The starting design was a nanobody (VHH) of 126 residues, modelled against a YCII-related domain-containing protein from Micrococcales. All structures and binding effects here were computed rather than measured, and may be mistaken.

Target sequence: MTTYLVLLAGAENEWSDADPADRARWHQEHLTFGRVVGDAILGGEALAGVDTATTLRRRTGTVQLTDGPFAETAEQIGGFYLIEATDLDQVVTWCALLPEIYSIEIRPCIQLEGPEA

Starting nanobody: QVQLQESGGGLVQAGGSLRLSCAASGSSFDFALMGWYRQAPGKEREFVAGITDGGKTKYADSVKGRFTISRDNAKNTVYLQMNSLKPEDTAVYYCAVSEFPWGRRFLDDSRRYDYWGQGTQVTVSS

Backbone model:
């Protein structure tokens, strides 16, 4: 079993400009995903809009804060799931249930050795 | 808009019983998680009992064997049967629900509940 981070990205205007029927269908697709994946879901959150993001950098040795996400892209991360699965193929099969408006990045998690490992 | 209304609270003598109900209105969707929390004066809100749409349950240790959670999916209603009540059970009882089918492991995680009721007072006299 491996833990996967599932990042849901999309253009925020596609969601905000969508009619209510599309938003309702996408909501239901999330619920269907949740039912199918079941207890393998370890966590997840919907995120506030990208305009609430703050980026911190210390490249020059001092804290620098900028409004917005750390990368300017056509798509913005709007949510995530943390999922336990046997392999990537299982995660891909589950993620195909999610709304088609997302670009979905799937990354396996690793264990870091702590100072007391 | 989803609204939750608790009922069935009141004053009862120690050793007595009450049955709480919470009906959801304003939604035609089933709720995957339904739960009860309580808050006594001067204390933090605490988990009491929760139930999934498949009937899996979780209880706080302080109420196991005395309280029973159940649900009627056709009525979007969750119930809490409270037996052998103690003065320590005095609190405002809140119902809470989630649409997303978080599993049984999340029944006692208050962050997973999307909608909360206004609360009903339960007072247990000695």
């Amino acid at each position: 079993m491996t833990t996967y981070l599932v990042l849901l990205a999309g253009a925020e205007n596609e969601w905000s400009d969508a009619d209510p029927a599309d938003r309702a269908r996408w909501h239901q697709e999330h619920l269907t995903f949740g039912r199918v994946v079941g207890d393998a879901i370890l966590g997840g959150e919907a995120l506030a809009g990208v305009d609430t993001a703050t980026t911190l950098r210390r490249r020059t040795g001092t804290v620098q804060l900028t409004d917005g996400p750390f990368a300017e892209t056509a798509e913005q991360i709007g949510g995530f799931y943390l999922i336990e699965a046997t392999d990537l193929d299982q995660v891909v099969t589950w993620c195909a249930l999610l709304p088609e408006i997302y670009s979905i990045e799937i990354r396996p998690c690793i264990q870091l050795e702590g100072p007391e490992a | 808009q989803v609204q939750l209304q608790e009922s069935g609270g009141g004053l009862v003598q120690a050793g007595g019983s009450l049955r709480l109900s919470c009906a959801a209105s304003g939604s035609s969707f089933d709720f995957a998680l339904m739960g009860w929390y309580r808050q006594a004066p001067g204390k933090e809100r605490e988990f009491v009992a929760g139930i999934t749409d498949g009937g899996k349950t979780k209880y706080a240790d302080s109420v196991k064997g005395r309280f029973t959670i159940s649900r009627d999916n056709a009525k979007n209603t969750v119930y809490l049967q409270m037996n052998s009540l103690k003065p320590e059970d005095t609190a405002v009882y809140y119902c809470a629900v989630s649409e997303f089918p978080w599993g049984r492991r999340f029944l006692d995680d208050s962050r997973r509940y999307d909608y909360w009721g206004q609360g009903t007072q339960v007072t247990v006299s000695s």

Residues are numbered sequentially along each chain, not by an antibody scheme. The nanobody sat on the target mainly through CDR3. Its Phe100 and Pro101 lay against the target helix carrying Leu31 and Gly34, while its Trp102 and Phe106 covered the target's stretch from Ile41 to Gly44. Around this largely nonpolar centre, the binder's Glu99 hydrogen-bonded to target His27, its Lys56 and Arg105 engaged target Asp39, and its Arg112 reached target Gly44 and Glu45.

The first variant had tyrosine in place of Asp53, lysine in place of Gly103 and asparagine in place of Arg112. Asp53 and Gly103 had only grazed target Arg35 and Asp39, respectively, whereas Arg112 had bonded to the target's Gly44 backbone and formed a salt bridge with its Glu45. Predicted binding was far weaker than for the starting design, and no reliable pose emerged. Asparagine lacks arginine's reach and charge, a plausible cause, although added bulk at the other sites may also have mattered.

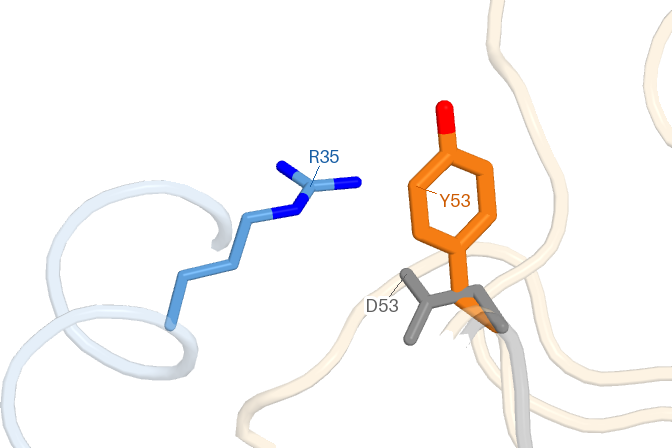
Tyrosine in place of Asp53 near target Arg35, overlaid on the earlier pose, with the old side chain gray, the new one orange and the target blue. The close-ups each come from a single predicted structure, whose polar contacts are dashed; a bond that most other predictions lack is treated as absent in the text.

The next variant put tyrosine in place of both Lys56 and Phe106, methionine in place of Phe100 and leucine in place of Pro101. Lys56 had paired with target Asp39, and Phe106 had rested on target Leu42. Phe100 had touched the target's His30, Leu31, Gly34, Ile41 and Tyr81, and Pro101 its Leu31, Gly34 and Arg35. This variant ranked far below the starting design and could not be placed with confidence. Methionine and leucine are still hydrophobic, so shape and rigidity may have counted, but neither mutation was isolated.

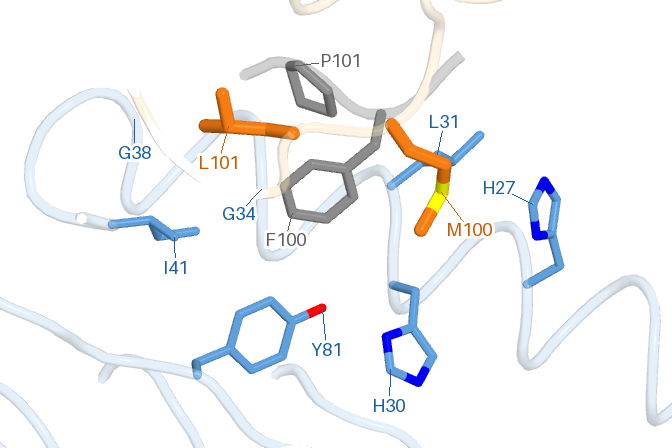
Methionine in place of Phe100 and leucine in place of Pro101, among target residues including Leu31, Gly34, Ile41 and Tyr81.

Another variant carried tyrosine in place of Phe31, serine in place of Gly103, glutamate in place of Arg104 and asparagine in place of Asp109. Gly103 and Arg104 had brushed target Asp39, and the others had made no lasting contact. It was a better predicted binder and became the current lead. Ser103 now sat against target Asp39, although Lys56 lost its salt bridge to that residue, and the other new side chains made no steady contact. A small polar group may have suited the aspartate, but the gain could not be assigned to serine alone.

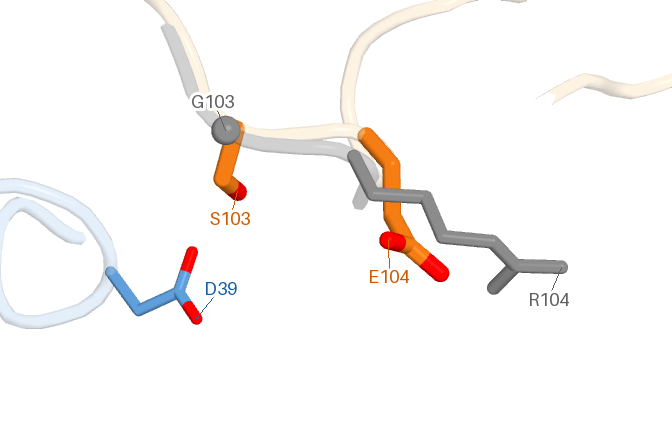
Serine in place of Gly103 and glutamate in place of Arg104, with target Asp39.

Leucine was then tried in place of Ser28, a CDR1 residue with no persistent target contact. The variant ranked higher and took over as the current lead. Leu28 made no stable contact either, but its neighbour Phe29 now lay against Ala24 and Gln28 of the target helix. The benefit was probably indirect, through a CDR1 arrangement that presented the aromatic ring to the target.

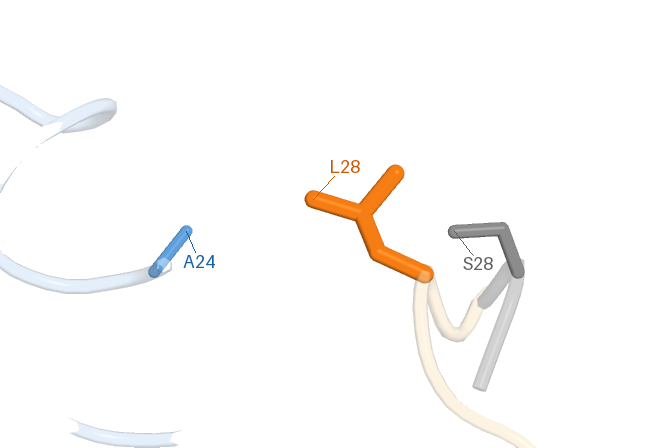
Leucine in place of Ser28 near target Ala24, with the old binder overlaid on the new pose.

The following variant had asparagine in place of Phe100, glutamine in place of Trp102 and alanine in place of Arg111. In the current lead, Phe100 touched target Leu31, Gly34, Ile41 and Tyr81, Trp102 covered target Ile41, Gly43 and Gly44, and Arg111 formed a salt bridge with target Glu45. The mutations were predicted to impair binding severely, and no dependable pose was found. Glycines leave flat backbone exposed for rings to lie on, and polar amides were probably poor substitutes there. Alanine also removed a charged partner for the glutamate.

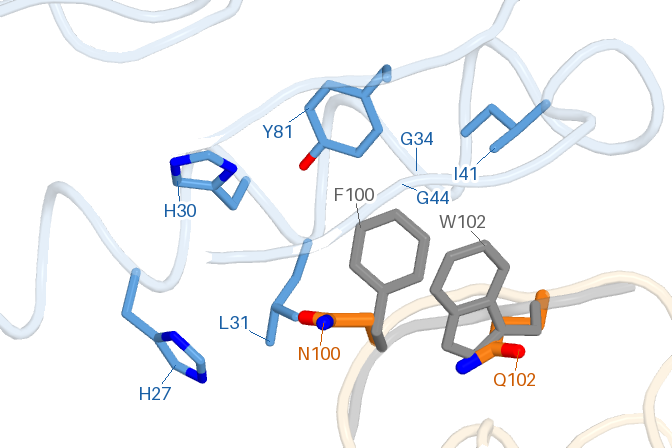
Asparagine in place of Phe100 and glutamine in place of Trp102, overlaid on the earlier pose near target Leu31, Gly34, Ile41, Gly44 and Tyr81.

Next came aspartate in place of Gly54, a CDR2 residue without regular target contact. Predicted binding was essentially unchanged, and the current lead was kept. Asp54 found no partner either, which probably explained the indifference.

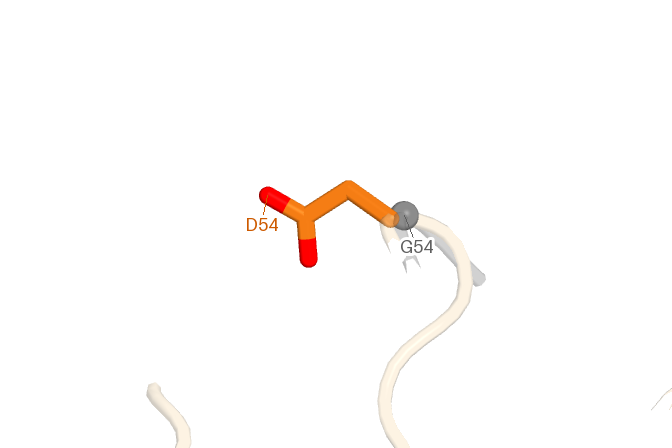
Aspartate in place of Gly54, with no target residue near enough to draw.

Leucine in place of Phe29 was combined with methionine in place of Phe100 and serine in place of Trp102. Phe29 had lain along target Ala24, His27, Gln28 and Leu31, while the other two rings had met target Ile41 and the nearby glycines. The variant was predicted to bind far more weakly, and its position was uncertain. Removing three aromatic rings probably took away too much fitted surface.

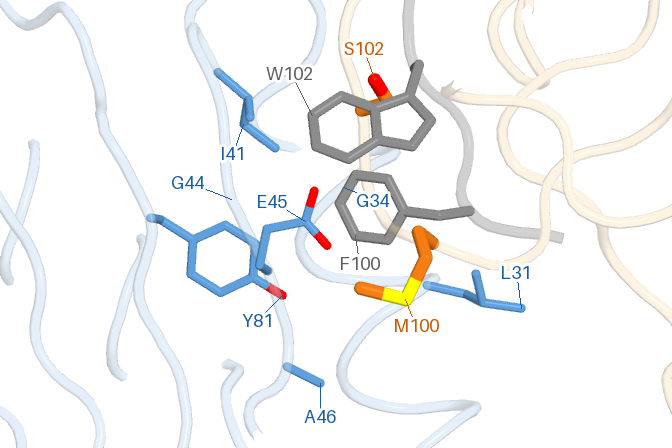
Methionine in place of Phe100 and serine in place of Trp102, with target residues including Leu31, Ile41, Gly44 and Tyr81.

A further variant put glutamine in place of Phe29, arginine in place of Ser103 and histidine in place of Arg111. In the current lead, these residues respectively lay on the target helix, hydrogen-bonded to target Asp39 and paired with target Glu45. It ranked much lower. Arg103 touched target Gly38 and formed a salt bridge with target Asp39, and His111 hydrogen-bonded to target Glu45. However, Gln29 had no firm contact, and the binder's Asp53 lost the salt bridge it had been making with target Arg35. The new charge pair apparently could not repay the losses.

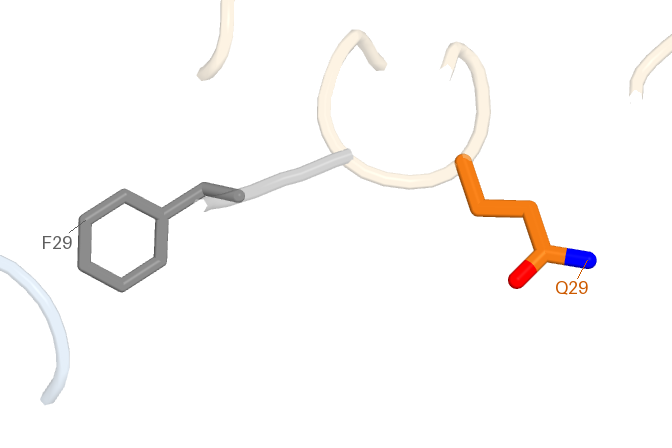
Glutamine in place of Phe29, with the old binder overlaid on the new pose and no target residue near enough to draw.

Tryptophan in place of Phe29 came with aspartate in place of Glu99, glutamine in place of Phe100 and threonine in place of Phe106. Phe29 and Phe100 had shared target Leu31, Glu99 had bonded to target His27, and Phe106 had covered target Leu42. The result was a much poorer predicted binder with no trustworthy pose. Losing two CDR3 rings was a likely cause, though the shorter acid or the larger CDR1 ring could have contributed.

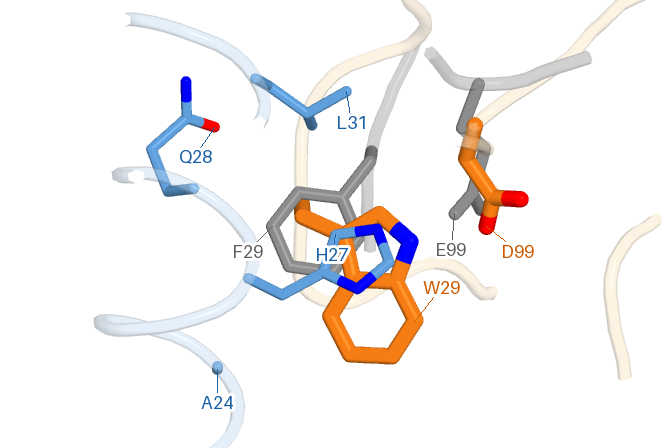
Tryptophan in place of Phe29 and aspartate in place of Glu99, beside target Ala24, His27, Gln28 and Leu31.

The next combination was leucine in place of Phe29, tryptophan in place of Glu99, glutamate in place of Trp102 and arginine in place of Ser103. Phe29 and Glu99 had both met target His27, Trp102 had covered target Ile41, Gly43 and Gly44, and Ser103 had bonded to target Asp39. Predicted binding was much weaker, and the complex was too uncertain to read contacts from. A charge on the nonpolar patch under Trp102 was one plausible liability.

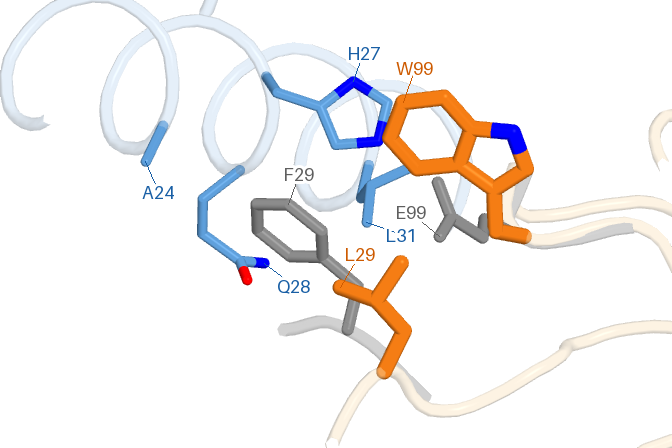
Leucine in place of Phe29 and tryptophan in place of Glu99, overlaid on the earlier pose beside target Ala24, His27, Gln28 and Leu31.

Another variant had isoleucine in place of Leu28, phenylalanine in place of Tyr31 and aspartate in place of Gly54. None of the old residues had touched the target consistently. The mutations were predicted to improve binding, and this became the current lead. Ile28 just grazed target Ala24, while Phe31 and Asp54 had no steady partners, so the contacts did not explain the gain. Asp54 alone had earlier been neutral, which pointed tentatively to CDR1 or to the combination.

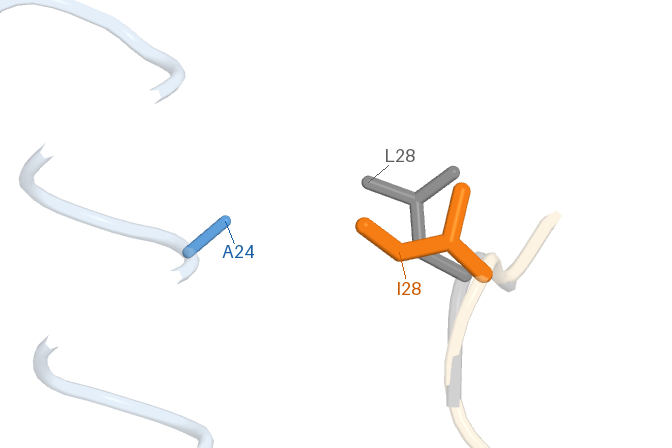
Isoleucine in place of Leu28, with target Ala24.

Histidine was then put in place of Trp102, which had covered target Ile41, Gly43 and Gly44. The variant ranked far below the current lead and had no reliable pose. As the sole mutation, it showed how sensitive this position was. Histidine's smaller, more polar ring probably could not span the flat surface as the indole had.

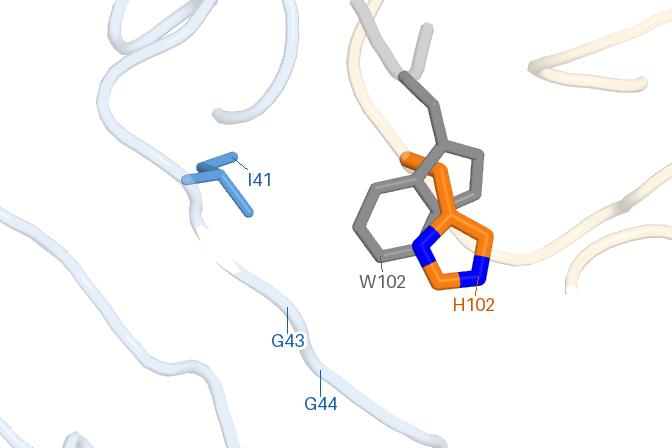
Histidine in place of Trp102, with target Ile41, Gly43 and Gly44.

Glycine in place of Pro101 altered the residue that had rested against target Leu31, Gly34 and Arg35. This mutation alone was predicted to impair binding greatly, leaving the placement uncertain. Proline offers a compact nonpolar ring and restrains the backbone, so glycine probably both lost surface and loosened the loop between Phe100 and Trp102.

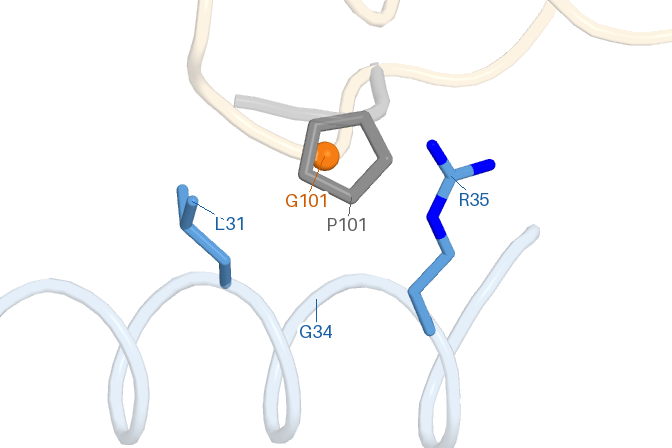
Glycine in place of Pro101, overlaid on the earlier pose with target Leu31, Gly34 and Arg35.

The next variant carried glutamine in place of Asp53, leucine in place of Glu99 and glycine in place of Arg111. Asp53 and Arg111 had formed salt bridges with target Arg35 and Glu45, respectively, and Glu99 had hydrogen-bonded to target His27. It was predicted to bind much more weakly. Gln53 hydrogen-bonded to target Gln28 and Arg35, Leu99 leaned on target His27, and Gly111 had no partner. The nanobody shifted, bringing its Ile28, Phe29 and Asp30 to target Pro20, Arg23 and His27, respectively. Meanwhile Phe29 left target Gln28, and both Phe29 and Phe100 left target Leu31. The charged residues may therefore have helped hold the rings in register.

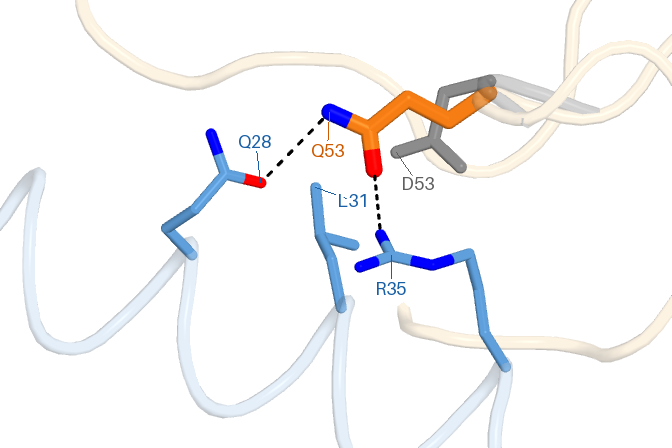
Glutamine in place of Asp53 near target Gln28, Leu31 and Arg35, with the old binder overlaid on the new pose.

Valine in place of Ile28 was joined by histidine in place of Glu99, isoleucine in place of Pro101 and proline in place of Trp102. Ile28 had brushed target Ala24, Glu99 had bonded to target His27, Pro101 had lain on the target helix, and Trp102 had covered the target's strand glycines. This was a far poorer predicted binder. In a displaced pose, Val28 had no lasting contact, His99 touched target His27, Ile101 met target Ile41 and Tyr81, and Pro102 met target Leu31 and Gly34. Phe29, Asp30 and Asp54 of the binder gained contacts, but Phe29 and Phe100 again lost target Leu31. The rearranged loop apparently could not replace the original fit.

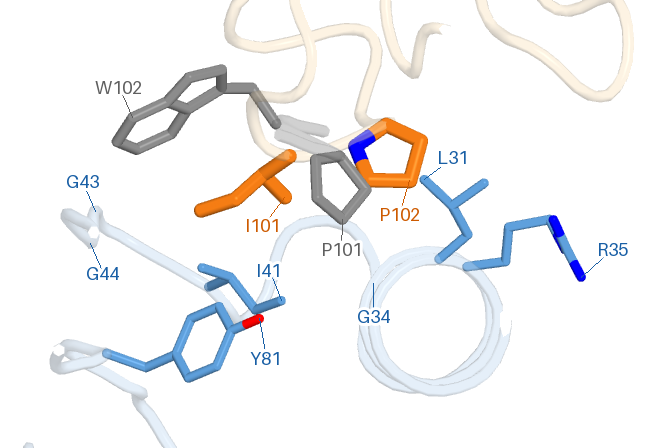
Isoleucine in place of Pro101 and proline in place of Trp102 near target Leu31, Gly34, Ile41 and Tyr81, with the old binder overlaid on the new pose.

Serine in place of Phe29 was tried with glutamine in place of Glu99 and threonine in place of Trp102. Phe29 had lined the target helix, Glu99 had bonded to target His27, and Trp102 had covered target Ile41, Gly43 and Gly44. The variant ranked far lower, with no credible pose. Small polar side chains probably could not stand in for the two rings, and glutamine's share remained unknown.

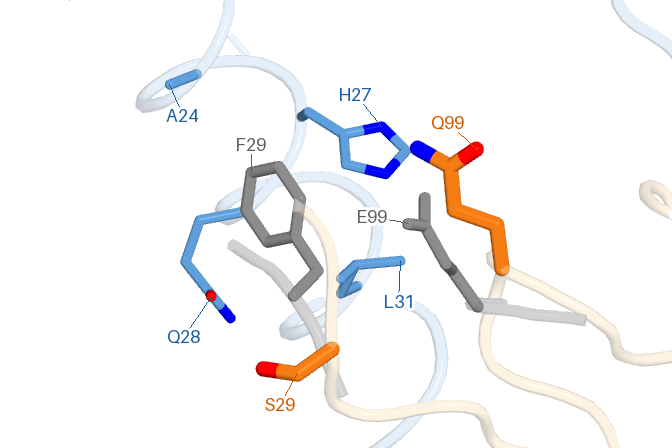
Serine in place of Phe29 and glutamine in place of Glu99, overlaid on the earlier pose beside target Ala24, His27, Gln28 and Leu31.

The best design overall carried isoleucine in place of Ser28, aspartate in place of Gly54, serine in place of Gly103, glutamate in place of Arg104 and asparagine in place of Asp109, with Phe31 restored. It ranked far higher than the starting design, and its interface was predicted with confidence.

Final nanobody: QVQLQESGGGLVQAGGSLRLSCAASGSIFDFALMGWYRQAPGKEREFVAGITDDGKTKYADSVKGRFTISRDNAKNTVYLQMNSLKPEDTAVYYCAVSEFPWSERFLDNSRRYDYWGQGTQVTVSS

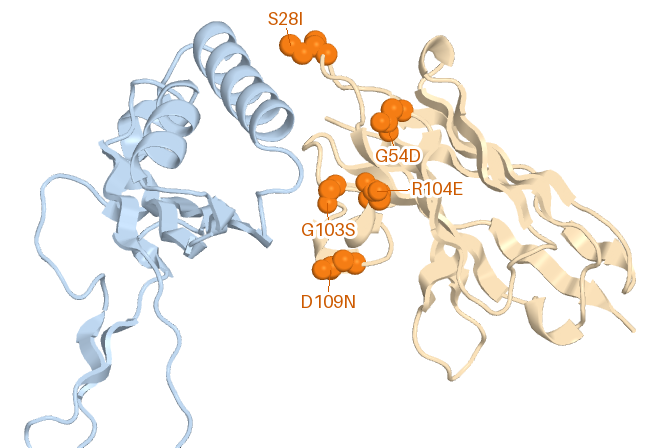
The final complex, with the target pale blue, the binder pale orange and side chains that differ from the start as orange spheres.

The predictions favored a rigid, ring-rich CDR3 spanning the target's helix and strand. The clearest evidence was for a broad aromatic at binder position 102, over target Ile41, Gly43 and Gly44, and proline at 101, against the helix. Phe29, Phe100 and Phe106 completed the binder's nonpolar surface, though they were mutated only in combinations. With the same caveat, the favored rim paired binder Asp53 with target Arg35, Glu99 with target His27, a small Ser103 with target Asp39, and Arg111 and Arg112 with target Glu45. The binder's Arg105, never varied, bonded to the target backbone at Asp39 and Ile41. Predicted gains came at the edges, including an aliphatic residue at binder position 28 that seemed to help position Phe29. The predictions disfavored shrinking the central rings, making them polar, loosening the loop or stripping the charge pairs with target Arg35 and Glu45, even when new contacts appeared in exchange.